# A helical minibinder against a Fido domain-containing protein

The surface this binder covers on its target, a Fido domain-containing protein, is built mostly from helices. Alanine, valine, methionine and other nonpolar side chains lie among charged and polar ones, and a few loop residues complete the site. The binder has 75 residues and three helices.

Target sequence: MSAPKWLSPAVVFAVHDMQIAEHGGAAGLRDAEGLDSTLVRPSQAYEYGLTDLHALAAKYAHGLASAHPFVDGNKRTAFLAAFIFLRINGLNLAASEIDVVRHTLALAAGKCLQGEYAEWLRMGTKPVDLANAPAP

Starting binder sequence: GLSIPELYAKLARLLKQKKKKFKKVRELKRGSKNISTARKELLDTILAIAETIEAMEDAGVTLKEIRKILKEGFK

Predicted structure:
């Protein structure tokens, strides 16, 4: 199986900018090095043997929700990062808005462990039709 | 693949669609029967935006230029 497709920083900034525009809050980075670390952590974990896409997606979400690299919008960006990562790797997450908010808030507060968030993602995902997936 | 002008046009169209779909989700929040479908359509549009941004990067559009377009498109 080939390596996962990783989120580019441009996608993460776009998602964050969209969250600020729609939900309000202060734009910008609080911790640029923390963002860089958050975005490379999943591929580093993959290099050390973590191949579960749900676990890798949860690493994106945990880094954004817990390290707070943006001034505002970290929690909403955390979920969307996990969602987009799963989707570009062939997994579609179906979850209610209430469940998304509940699990992501718990992750940010340290009341949901990264592994528990990964399991929630696993329970809610299904493979997409690869005939309709973007060309590599 | 799309040319850079075509990617810009696609991104602008998708940002307009996203605004419309976000508004629909907000209008349906009071226990509407269709909110799960509306939310899925919003997330699919966000995904299409992400894919368009990746194509723009592959074509050489810088992060700074992409962020400028996104900020203009949210107005």
């Amino acid at each position: 199986m080939s390596a996962p497709k990783w989120l580019s920083p441009a996608v993460v900034f776009a998602v964050h900018d969209m969250q600020i525009a729609e939900h309000g809050g202060a734009a910008g980075l609080r911790d640029a090095e923390g963002l860089d670390s958050t975005l490379v952590r999943p591929s580093q974990a993959y290099e050390y043997g973590l191949t579960d896409l749900h676990a890798l997606a949860a690493k994106y979400a945990h880094g954004l929700a817990s390290a707070h690299p943006f001034v505002d919008g970290n929690k909403r960006t955390a979920f969307l990062a996990a969602f987009i990562f799963l989707r570009i790797n062939g997994l579609n997450l179906a979850a209610s808005e209430i469940d998304v908010v509940r699990h992501t808030l718990a992750l940010a507060a340290g009341k949901c462990l990264q592994g528990e968030y990964a399991e929630w993602l696993r329970m809610g995902t299904k493979p997409v039709d690869l005939a309709n997936a973007p060309a590599p | 693949g799309l040319s850079i002008p075509e990617l810009y046009a696609k991104l602008a169209r998708l940002l307009k669609q996203k605004k419309k779909k976000f508004k629909k989700v907000r209008e349906l929040k009071r226990g509407s029967k269709n909110i799960s479908t509306a939310r899925k359509e919003l997330l699919d549009t966000i995904l299409a935006i992400a894919e368009t941004i990746e194509a723009m990067e592959d074509a050489g559009v810088t992060l700074k230029e992409i962020r400028k377009i996104l900020k203009e498109g949210f107005k």

Every structure here is computed, and every effect comes from comparing predicted interfaces, with nothing measured. Each trial mutates the parent sequence, meaning the best design up to that point, and only a variant that ranks higher replaces it.

## Trial 1: I46→L

With I46→L, the binder likely ranks far below the parent sequence. Binder I46, on helix 2, only grazes target M18, L80 and I84, and the leucine variant cannot be placed reliably. Leucine has the same volume but branches differently, so shape may matter, though such light contacts hardly explain the size of the loss.

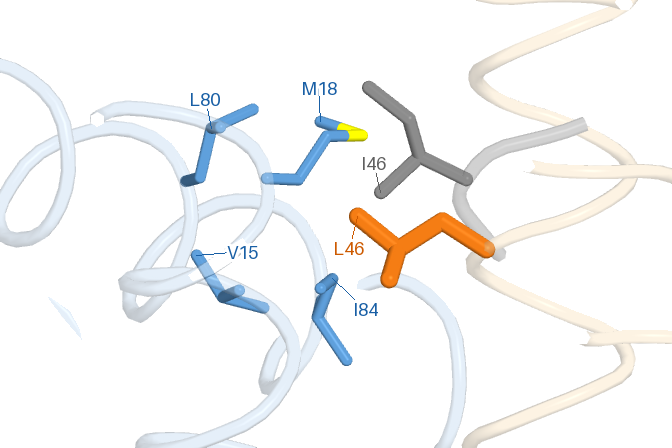
I46→L near target V15, M18, L80 and I84, with the old side chain gray, the new one orange and target residues blue. These views use one predicted model apiece and draw its polar contacts as dashes; a bond that most other predictions lack is treated as absent in the text.

## Trial 2: F22→Y

The F22→Y variant is predicted to associate far less readily than the parent sequence. Binder F22, on helix 1, rests against target E22 and H23. Tyrosine adds only a hydroxyl, yet the modelled complex becomes uncertain, leaving no dependable contacts to explain why.

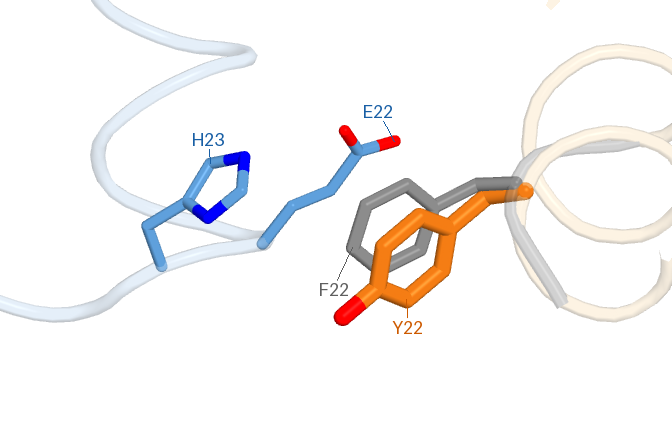
F22→Y laid onto the earlier design's pose, beside target E22 and H23.

## Trial 3: R39→K + I53→F + E54→Y + F74→R

For predicted binding, R39→K + I53→F + E54→Y + F74→R is detrimental. In the parent sequence, R39 meets target E97, I53 covers target A10 and V11, E54 also meets V11, and F74 lies against target D17, M18 and A21. The variant has no trustworthy placement. Crowding by the new rings is plausible, but no single mutation can be blamed.

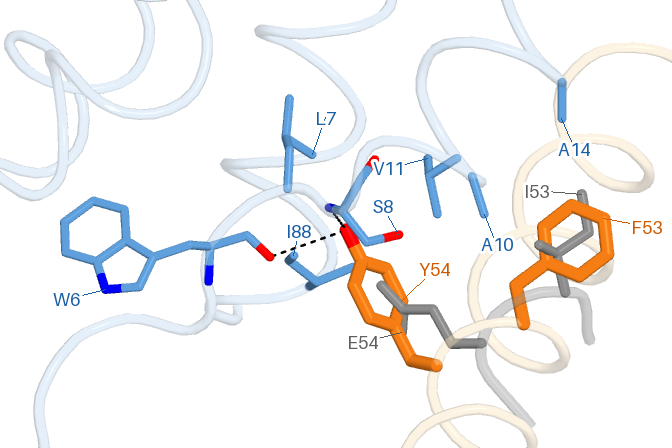
E54→Y and I53→F near target S8, A10, V11 and I88.

## Trial 4: L70→V

Applied to this binder, L70→V is predicted to be strongly beneficial. Both side chains reach from helix 3 to target A14. Nearby, binder K71 takes over from F74 in touching target D17, while F74 gains target E22. The shorter valine may let the helix settle more comfortably against the target. V70 is carried forward.

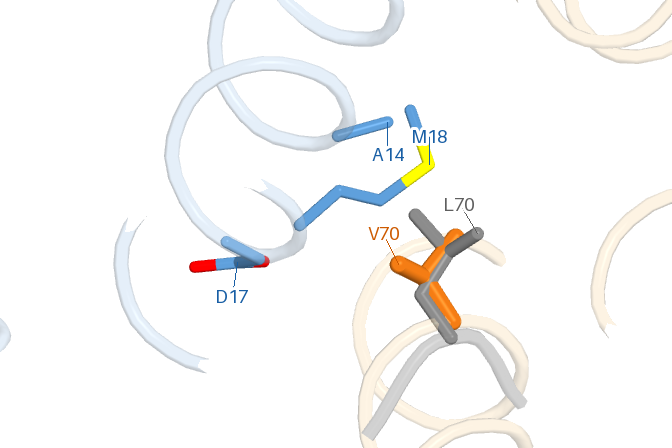
L70→V beside target A14, D17 and M18.

## Trial 5: K18→Q + R67→V

With K18→Q + R67→V, the binder likely ranks far below the parent sequence. Position 18 on helix 1 still touches target M18, and position 67 on helix 3 still touches target F13, but their respective salt bridges to target E22 and D17 disappear. Binder E54 also loses a bridge to target K5. Removing positive charges opposite acidic residues probably contributes, although the two mutations cannot be separated.

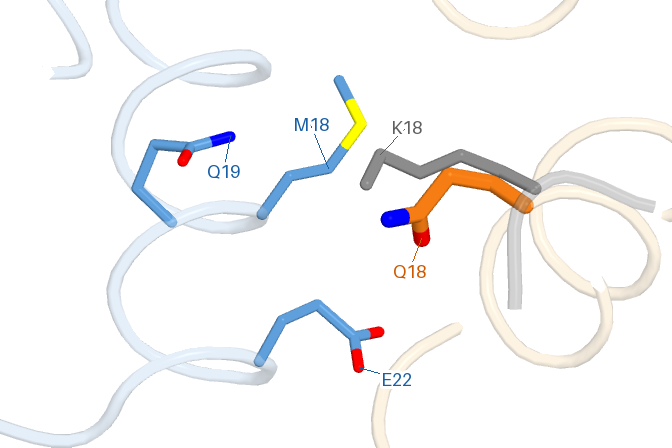
K18→Q beside target M18, Q19 and E22.

## Trial 6: A50→L

The A50→L variant is expected to associate far less readily than the parent sequence. Binder A50, on helix 2, nestles against target V11 and I84. Leucine keeps both and reaches target V15, but binder R39, I49 and I53 lose their packing against target E97, M18 and V11, respectively. The extra bulk seems to prop the helix away, so a local gain costs contacts elsewhere.

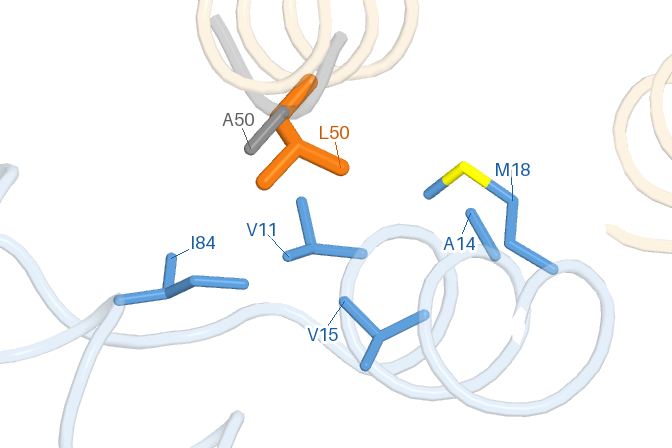
A50→L among target V11, A14, V15, M18 and I84.

## Trial 7: L47→Y + E54→L

For modelled binding, L47→Y + E54→L is beneficial. On helix 2, Y47 keeps leucine's contact with target R87 and adds target I88. Binder position 54 trades its salt bridge with target K5 for packing against target V11 and I88. Fuller coverage of this nonpolar patch may outweigh the lost charge pair. Both mutations enter the parent sequence and share the credit.

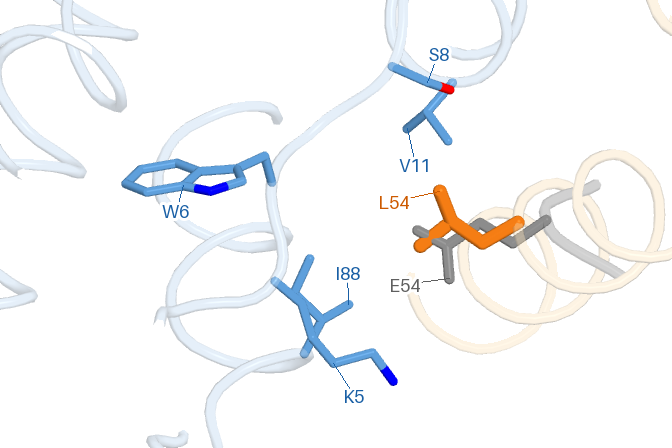
E54→L near target K5, V11 and I88.

## Trial 8: K18→A + F22→Y + I69→A + F74→L

Applied together, K18→A + F22→Y + I69→A + F74→L is predicted to improve binding. Binder A18 gives up the salt bridge to target E22, but binder R26 now supplies one. Y22 hydrogen-bonds to target Q19, L74 sits against target D17 and M18, and position 69 has no lasting target contact before or after. Binder K29 and I35 also engage target E97.

All four mutations are carried forward. F22→Y alone ranks far lower in trial 2, so its effect appears to depend on the surrounding sequence.

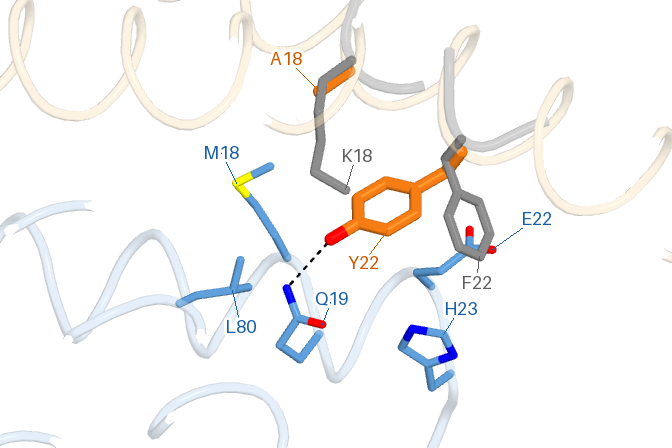
F22→Y and K18→A near target M18, Q19, E22 and H23.

## Trial 9: Y22→Q

With Y22→Q, the binder likely ranks alongside the parent sequence. Glutamine still lies against target E22 but lacks the hydrogen bond to target Q19. Neither that bond nor the ring seems essential in this background. Y22 stays.

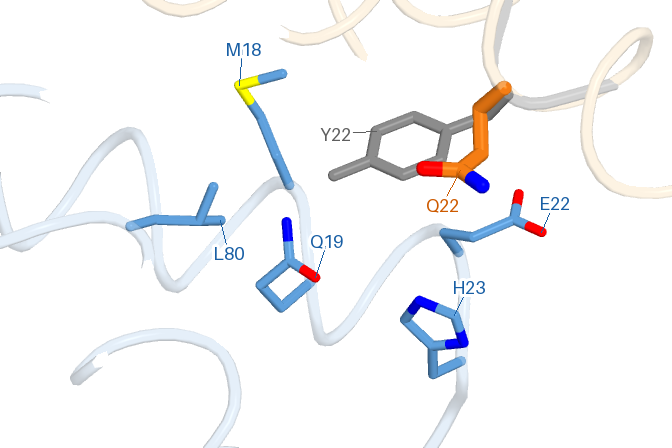
Y22→Q beside target Q19, E22 and H23.

## Trial 10: R26→E

The R26→E variant is predicted to associate about as readily as the parent sequence. A salt bridge from helix 1 to target E22 becomes a close pairing of negative charges, which would normally be unfavorable. The contacts do not explain this tolerance, though water may screen the charges. R26 stays.

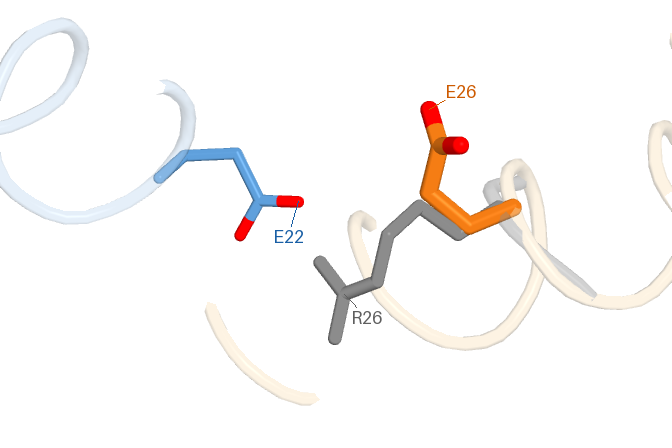
R26→E beside target E22.

## Trial 11: R39→V + I46→K + Y47→K + L54→V

For computed binding, R39→V + I46→K + Y47→K + L54→V is detrimental. Along helix 2, V39 loses hold of target A95 and E97, and V54 only brushes target V11. Binder K46 pairs with target E22 but brings charge against nonpolar target M18 and L80, while binder K47 sits near the likewise positive target R87. Lost packing and poorly placed charge could each contribute.

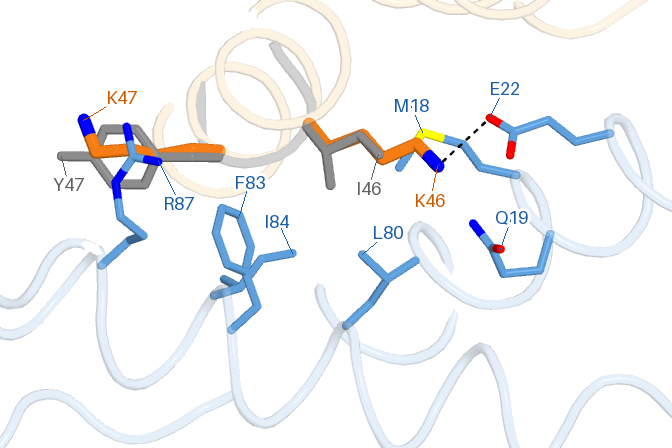
I46→K and Y47→K near target M18, E22, L80 and R87.

## Trial 12: R39→W + E57→D

In this binder, R39→W + E57→D is predicted to be neutral. Like arginine, W39 hydrogen-bonds to the backbone of target A95 and touches target E97, and its ring also covers target S96 and V100. On the same helix, D57 preserves the hydrogen bond to target S8. The retained bonds may explain the tie, and the parent sequence is unchanged.

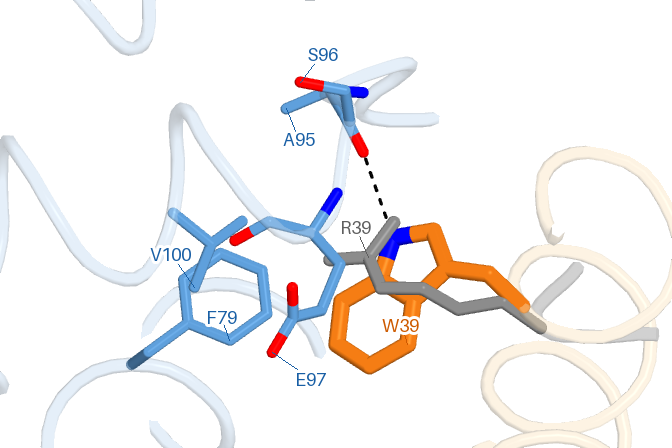
R39→W near target A95, S96, E97 and V100.

## Trial 13: A50→L + R67→M

With A50→L + R67→M, the binder likely falls far below the parent sequence. L50 touches target V11 and I84, as alanine does, while M67 keeps target F13 but loses the salt bridge to target D17. Helix 1 also sheds contacts with target M18, Q19 and E97. Trial 6 suggests that leucine alone could account for the drop, so the cost of methionine remains unclear.

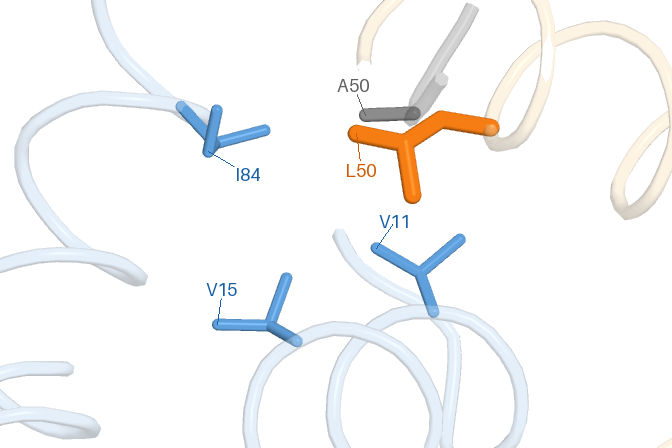
A50→L among target V11, V15 and I84.

## Trial 14: K29→R + D44→W + Y47→W + L54→I

The K29→R + D44→W + Y47→W + L54→I variant is expected to associate about as readily as the parent sequence. Binder R29 retains the salt bridge to target E97. W44 reaches target P134, A135 and P136, whereas aspartate has no steady partner. However, binder W47 loses target I88 and binder I54 loses target V11. Gains and losses may cancel, and none of these mutations is kept.

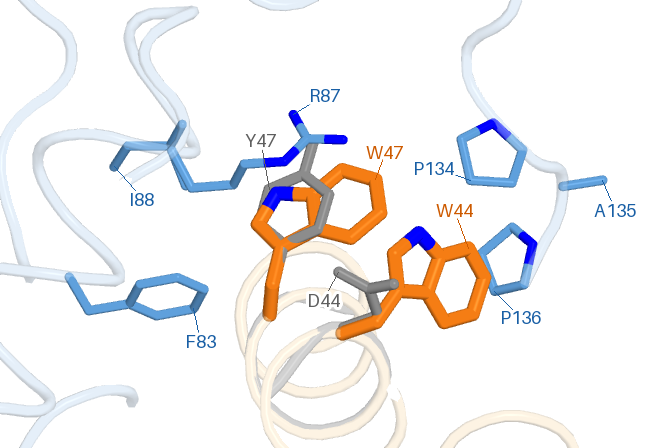
Y47→W and D44→W near target R87, I88, P134, A135 and P136.

## Trial 15: R39→L + I46→W

For predicted binding, R39→L + I46→W is detrimental. The L39 side chain cannot donate arginine's hydrogen bond to target A95. W46 keeps isoleucine's partners and adds target A14 and V15, but binder L15 and I49 lose target M18. The large ring may displace its neighbors, though the missing hydrogen bond could also matter.

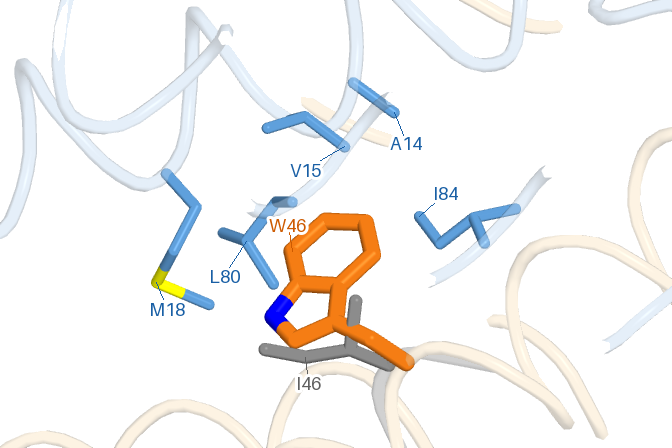
I46→W among target A14, V15, M18, L80 and I84.

## Trial 16: Y22→N

Applied to this binder, Y22→N is predicted to be neutral. Asparagine, like glutamine, keeps contact with target E22 and drops the hydrogen bond to target Q19, again suggesting that this bond is dispensable here. Y22 stays.

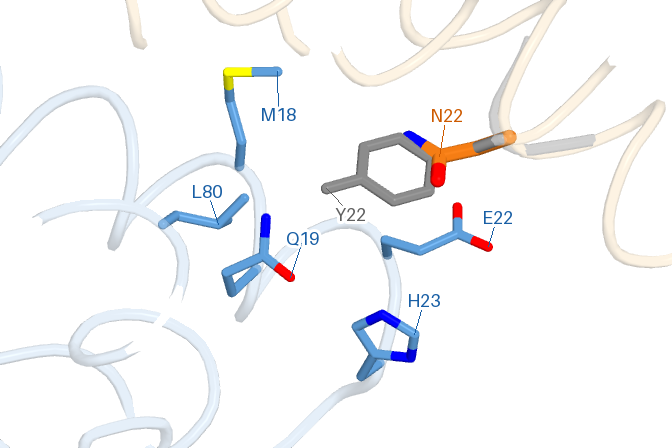
Y22→N beside target Q19, E22 and H23.

## What this target wants from a binder

The best design in the series is the trial 8 variant, predicted to bind far better than the start. It carries K18→A + F22→Y + L47→Y + E54→L + I69→A + L70→V + F74→L.

Final binder sequence: GLSIPELYAKLARLLKQAKKKYKKVRELKRGSKNISTARKELLDTIYAIAETILAMEDAGVTLKEIRKAVKEGLK

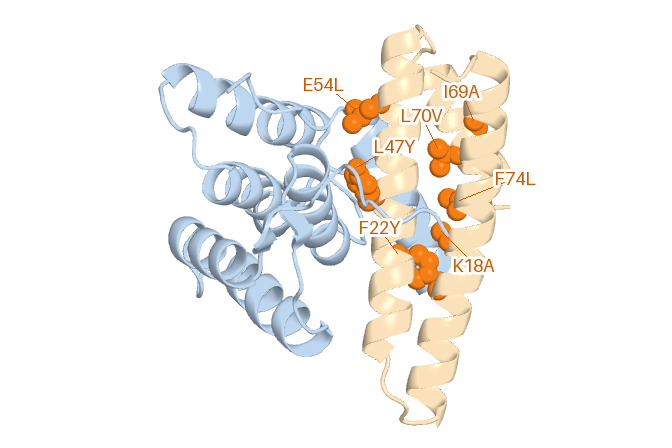
The whole final complex, with the target pale blue, the binder pale orange and side chains that differ from the start as orange spheres.

The predictions favor a closely fitted nonpolar face over target A10, V11, A14, M18, L80, I84 and I88. On the binder, the clearest preferences are for small side chains: alanine over leucine at 50 and valine over leucine at 70. Isoleucine at 46 outranks every variant that replaces it, and Y47 with L54 is favored as a pair around target I88.

Around that face, the favored design keeps binder R67 opposite target D17 and a hydrogen-bond donor at binder position 39 for the backbone of target A95, although neither is tested alone. In the final background, binder position 22 accepts smaller polar side chains, and position 26 tolerates charge reversal.

The predictions argue against bulk at binder position 50 and, less certainly, against a large ring or a charge at 46 and a positive residue facing target R87. They favor side chains that fit while leaving their neighbors' contacts intact, since reaching more of the target does not by itself raise a design's rank.